Interviewer: A loop tryptophan with a proline beside it marks this site on a thioesterase domain-containing protein from Actinomycetota.

The target sequence is: MNQVPQWAESIISPLDQKLGLEITEMSPQRVVASMPVAGNEQPLGLLHGGASAAMVETLGSFAAMAYGWPDRAGVGVDLNVTHLRSARSGRVTGTATAVHLGRTVVTYQVDIVDDEGRQTATGRLTCQMVPLPPASRPTP

The starting minibinder is: SENYTPEELERMTREYEERARDLRQRIYELQARLKATGDGEEAARLTKEIDELGVEYIKTLKKLAEVYRRRAQQ

Backbone model:
Amino acid sequence: MNQVPQWAESIISPLDQKLGLEITEMSPQRVVASMPVAGNEQPLGLLHGGASAAMVETLGSFAAMAYGWPDRAGVGVDLNVTHLRSARSGRVTGTATAVHLGRTVVTYQVDIVDDEGRQTATGRLTCQMVPLPPASRPTP
Amino acid sequence: SENYTPEELERMTREYEERARDLRQRIYELQARLKATGDGEEAARLTKEIDELGVEYIKTLKKLAEVYRRRAQQ
């Protein structure tokens, strides 16, 4: 059961809010979220490829956060997205799944589908895992 | 608009860093208990407590990030 922890609401960024992201599953192995096409269009009315890329980044980052919680957070260091089909209406749903979960490096594959289950994009996020809370000053 | 002195910002940094570390340690300890328990009621209570502490922990990290941002602007 991959319920979304209560604290996940606190890590939704202003960009995630602008995209209209809604997270429905969150675990170290898997994150699922959706976002609307409406409001995220490129000039010709199709889902902007950049919105898909932002979705890949966010879902991979949430998964990395779930993996390192509460000791470490993931910082994205490499993002790749391949756009396969356009989406004109409705919502798209992204699913992040673990490819590699190391102590210092994690990699997630993120697949995005439309309301009809057709794949619109596939991507990958690699994160470097960093300590939480951030390092404090050394004591002299 | 609030203007903090460098000394006030440094004090706030230390306080939020200490609180964040305290919250992390409490979450870690509860996670260890959760992993060790075979009692479903205890697991449910620990999960809820960890979740509540997680909210406070993220709030504290956000405050710390804001203090770092203000210090960088001075």

How do they meet?

Designer: Two binder helices face the target's Trp69 loop, its N-terminal helix and a proline-rich tail from Leu132 to Pro138. All structures and outcomes here come from computation, not measurement.

Interviewer: What does Y57L do in the binder's second helix?

Designer: It ranks worse than the start, with no reliable pose. Tyr57 rests against target Trp69 and Pro70 and hydrogen-bonds to the Pro70 backbone, which a leucine side chain cannot do.

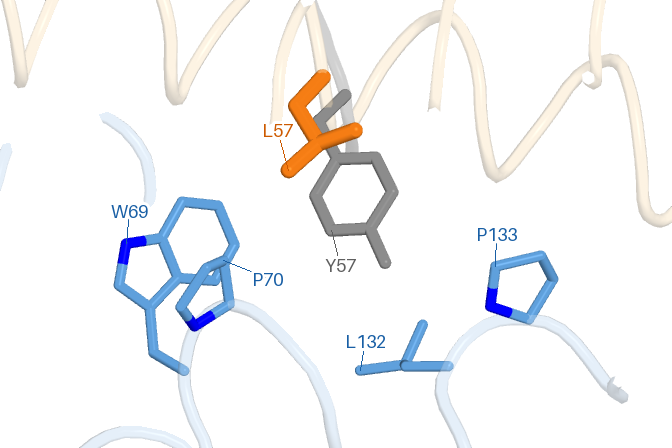
Y57L near target Trp69 and Pro70, with the old side chain gray, the new one orange and target residues blue. These views use one predicted model apiece and draw its polar contacts as dashes; only those that persist from model to model count as bonds in the text.

Interviewer: And E52Q/K62N, on the same helix?

Designer: This mutant also ranks worse, and its placement is uncertain. Binder Glu52 only grazes target Gln6, but Lys62 hydrogen-bonds to the target's Ser10 backbone. Asparagine may be too short to reach it.

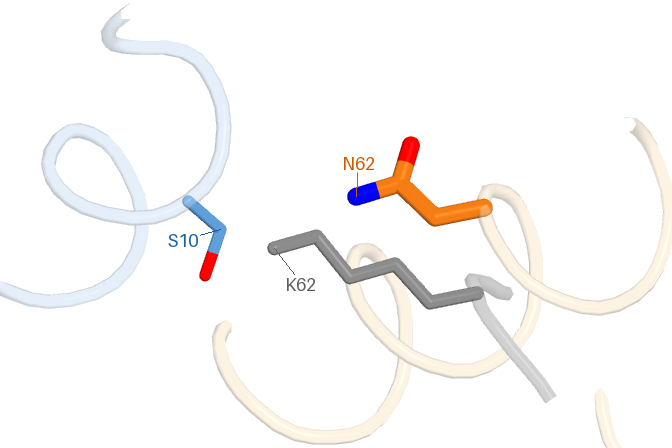
K62N beside target Ser10.

Interviewer: What about R21W, in the first helix?

Designer: The modelled interface improves greatly. Arginine touches target Pro133 and hydrogen-bonds to Ser136, whereas tryptophan lies against Pro134, Ser136, Arg137 and Pro138. Its broad ring probably suits the prolines. Some neighboring contacts go, but binder Arg24 gains a hydrogen bond to the tail. This becomes the best design so far.

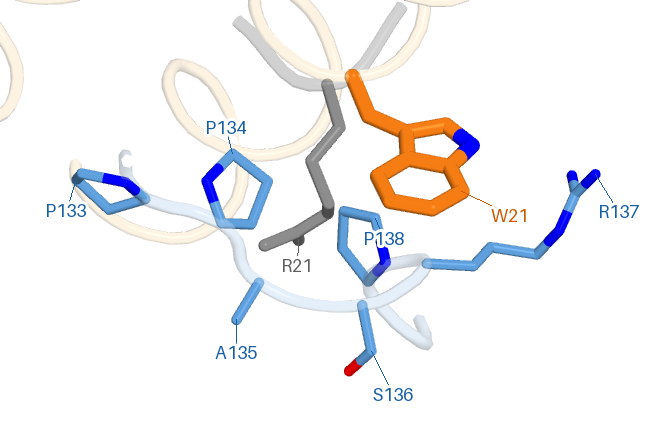
R21W with the target stretch from Pro133 to Pro138.

Interviewer: From there, how does W21Y/R24M fare?

Designer: Far worse, without a dependable pose. Tyrosine offers the tail a smaller ring, and methionine cannot reproduce Arg24's hydrogen bonds to the backbone of target Leu132, Pro133 and Pro134. Either could be responsible.

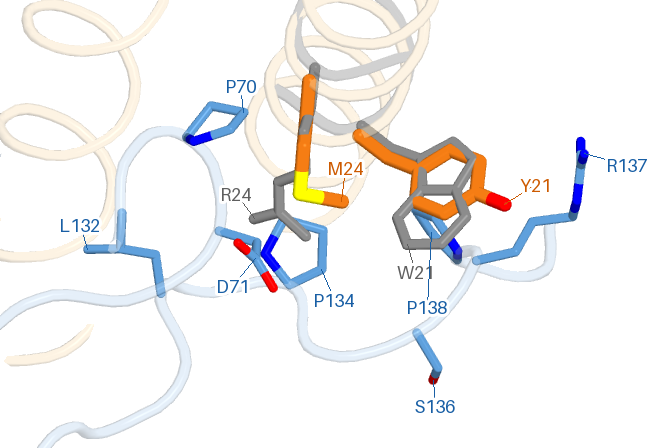
W21Y/R24M laid onto the earlier pose, near target Pro70, Asp71 and Pro134.

Interviewer: What happens with D51T?

Designer: It ranks far worse and cannot be placed reliably. Asp51, on the second helix, sits against target Gln6. Threonine removes a charge and is less suited to helices, though that contact hardly explains so large an effect.

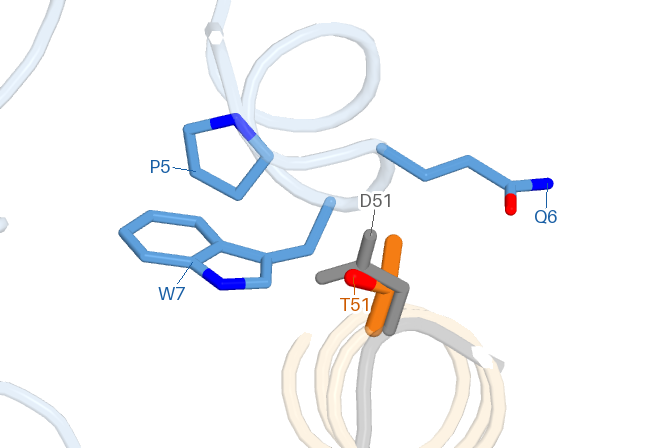
D51T superimposed on the earlier pose, beside target Pro5, Gln6 and Trp7.

Interviewer: And D22E/R33E?

Designer: The ranking is essentially unchanged, so neither is kept. These first-helix positions have no lasting contact with the target before or after.

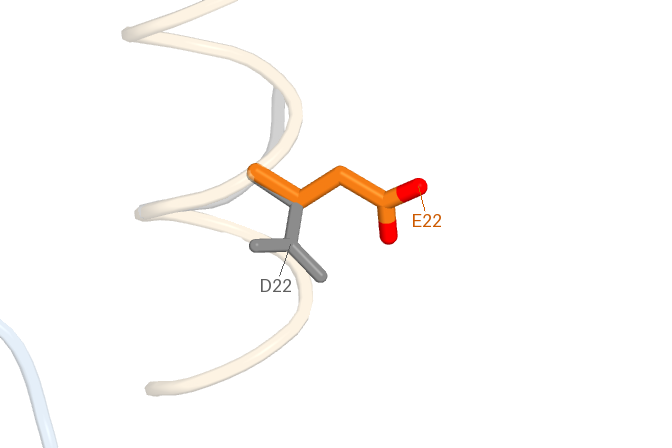
D22E, with no target residue near enough to draw.

Interviewer: How about I27L/Y57W?

Designer: The modelled interface deteriorates sharply, leaving no trustworthy pose. Binder Ile27 and Tyr57 meet target Pro70 from different helices. Reshaping both may spoil that fit, and tryptophan lacks tyrosine's hydroxyl.

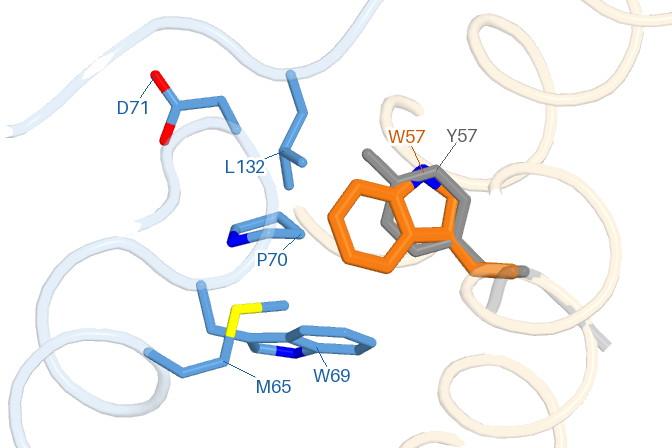
Y57W laid onto the earlier pose, near target Met65, Trp69 and Pro70.

Interviewer: What of Y57M/Y68I?

Designer: It ranks worse. Met57 still touches target Trp69 and Pro70 but loses the backbone hydrogen bond, while Ile68 gives up tyrosine's contact with target Pro133. Both losses could matter.

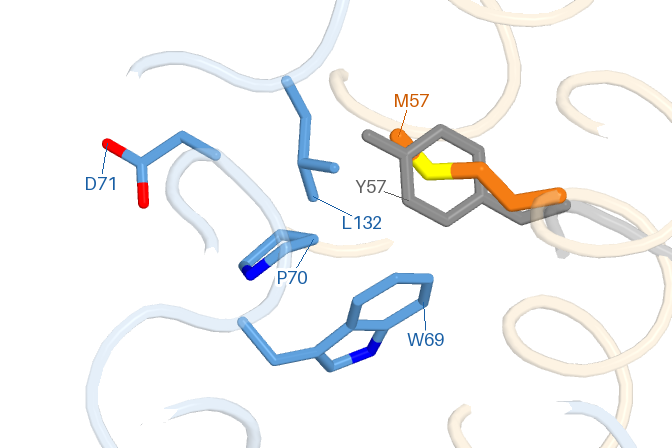
Y57M beside target Trp69 and Pro70.

Interviewer: Where does E18Q/A65L land?

Designer: It ranks better, and both mutations carry forward. Binder residue 18 only brushes target Pro138 either way. On the second helix, Leu65 reaches target Pro133, which alanine does not. That nonpolar contact may help, although neither mutation appears alone.

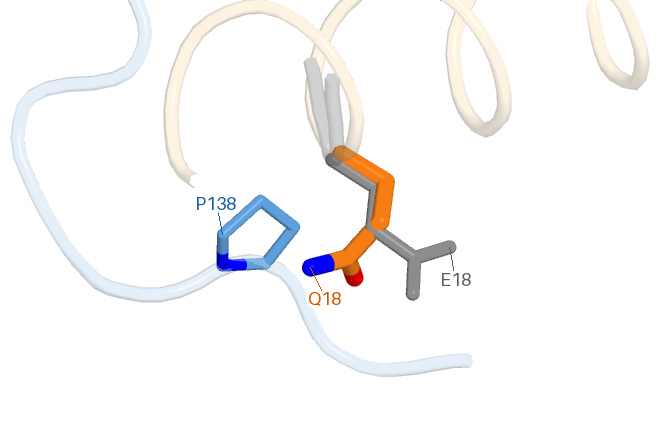
E18Q near target Pro138.

Interviewer: And Q18Y/V55Q?

Designer: That ranks far worse. Tyr18 settles against target Pro138, and Gln55 keeps valine's contacts with target Gln6 and Trp7, adding a backbone hydrogen bond. However, binder Glu17, Arg24 and Leu65 each lose an interaction with the tail, perhaps outweighing the gains.

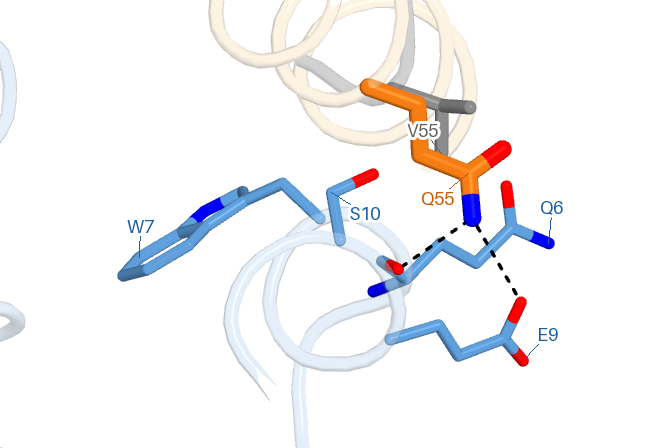
V55Q among target Gln6, Trp7, Glu9 and Ser10.

Interviewer: What does Y28F/L61M do?

Designer: The modelled interface deteriorates. Phe28, on the first helix, lacks the hydroxyl that bonds to target Asp71. Met61 adds target Pro133 to its Leu132 contact, but binder Leu65 loses that proline. The missing hydrogen bond is one plausible cause.

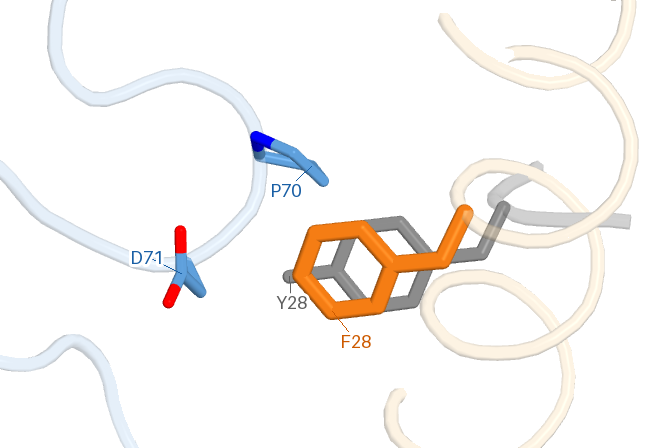
Y28F beside target Pro70 and Asp71.

Interviewer: How does R24M/L61I compare?

Designer: It ranks worse. Met24 stays against target Pro70 and Asp71 but forfeits arginine's bonds to the tail backbone, a likely cost. Ile61 also shifts from target Leu132 to Pro133, so the effects are entangled.

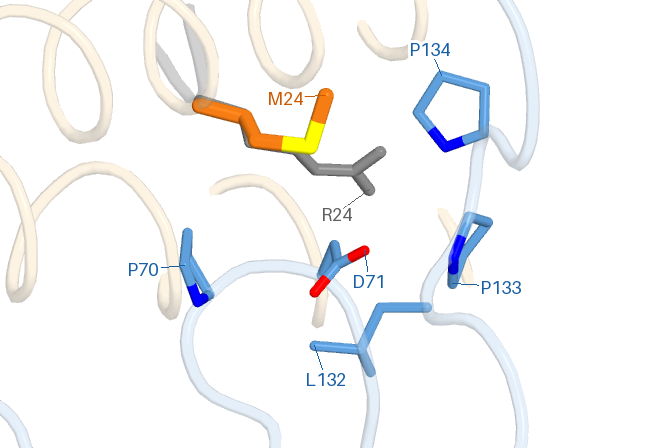
R24M with target Pro70, Asp71 and Leu132 through Pro134.

Interviewer: And W21F/Y28K?

Designer: It comes out about level and is not retained. Phe21 touches the same tail residues as tryptophan, and Lys28 replaces tyrosine's hydrogen bond to target Asp71 with a salt bridge. Both may be neutral, or their effects may cancel.

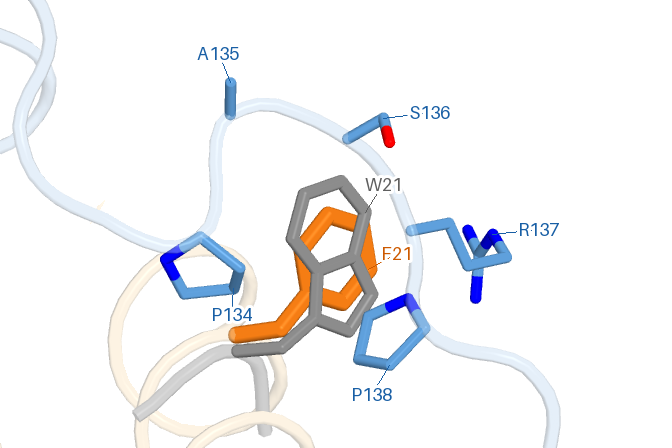
W21F with the target stretch from Pro134 to Pro138.

Interviewer: What about W21R/Y68R?

Designer: The modelled interface deteriorates greatly. Arg21 touches only target Pro133, giving up tryptophan's broad coverage. Arg68 trades its contact with that proline for backbone hydrogen bonds to target Pro134 and Ala135, apparently without making up the difference.

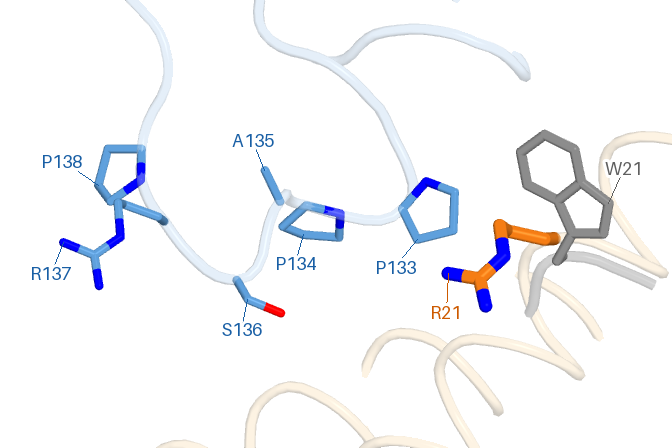
W21R alongside target Pro133 through Pro138.

Interviewer: How does R24W do by itself?

Designer: It ranks far worse. Tryptophan keeps contact with target Pro70 and Asp71, even hydrogen-bonding to the latter, but the bonds to the tail vanish. This suggests that arginine matters for its ability to donate hydrogen bonds to backbone carbonyls.

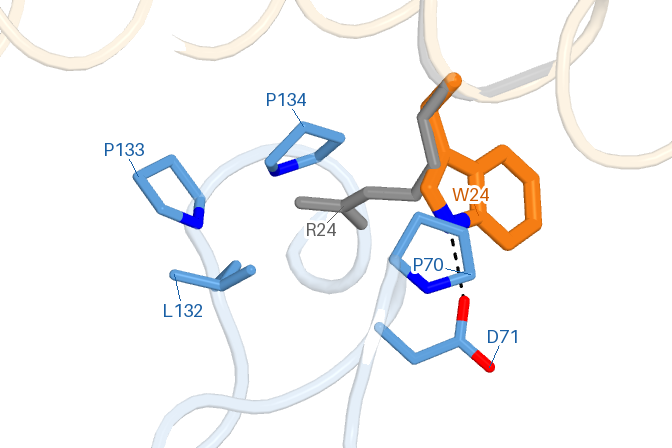
R24W near target Pro70, Asp71 and Leu132 through Pro134.

Interviewer: And Y28K/Q31M?

Designer: The modelled interface improves, making this the best design so far. Lys28 again forms a salt bridge with target Asp71. A helical turn along, Met31 lies against target Trp69 and Pro70, where glutamine only skims the tryptophan. A flexible nonpolar chain plausibly suits those rings, but the credit belongs to the pair.

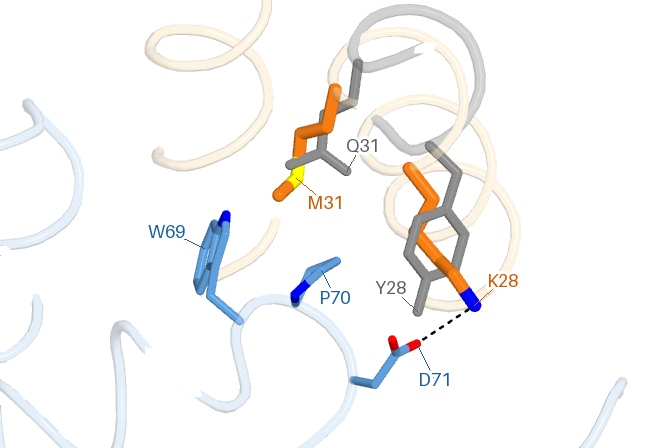
Y28K/Q31M beside target Trp69, Pro70 and Asp71.

Interviewer: What happens with W21Q/I27K?

Designer: The mutant ranks far worse, with no convincing pose. Glutamine removes the ring facing the tail, and lysine puts a charge where isoleucine meets target Pro70. Both probably match these proline surfaces poorly.

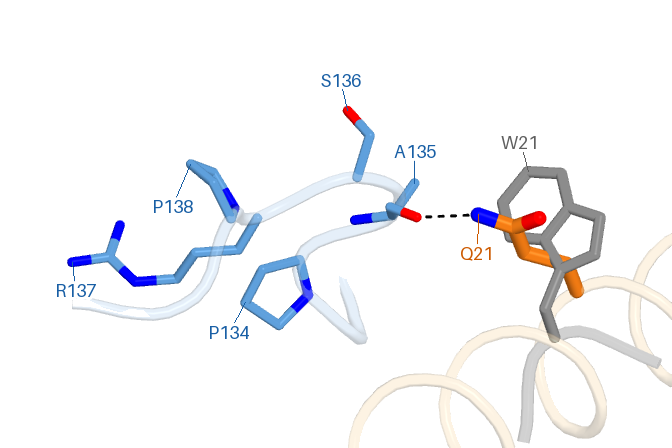
W21Q with target Pro134 through Pro138.

Interviewer: Which design is best overall?

Designer: The one carrying E18Q/R21W/Y28K/Q31M/A65L, which ranks far better than the start and has a confidently predicted interface.

Its sequence is: SENYTPEELERMTREYEQRAWDLRQRIKELMARLKATGDGEEAARLTKEIDELGVEYIKTLKKLLEVYRRRAQQ

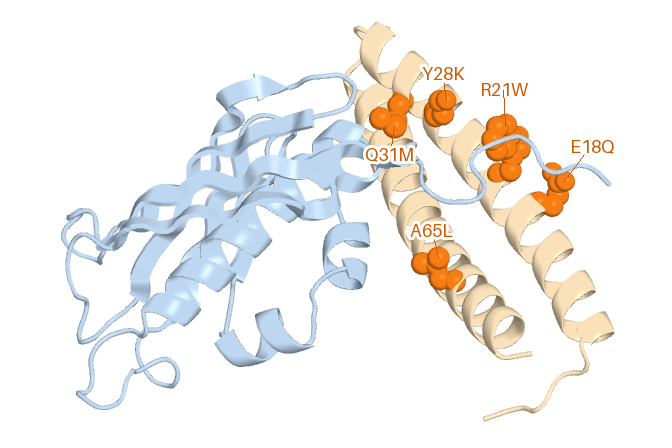
The whole final complex, with the target pale blue, the binder pale orange and side chains that differ from the start as orange spheres.

Interviewer: So what does this target want from a binder?

Designer: On the binder's first helix, the predictions favor an aromatic ring at 21 against the proline-rich tail: tryptophan, or possibly phenylalanine. They favor arginine at 24, linking the target's Pro70 loop to the tail backbone. Ile27 and the Lys28 and Met31 pairing supply nonpolar cover for target Trp69 and Pro70, plus a positive charge for Asp71.

On the second helix, they favor keeping Tyr57, with its ring and hydroxyl, and Asp51. Binder Val55, Ile58 and Lys62 line the target's N-terminal helix, while Leu61 and Tyr68 meet the tail, though none of these is varied alone.

They argue against arginine at 21, tryptophan at 24, threonine at 51 and leucine at 57, and more generally against gaining a new contact at the expense of existing hydrogen bonds to the target's backbone.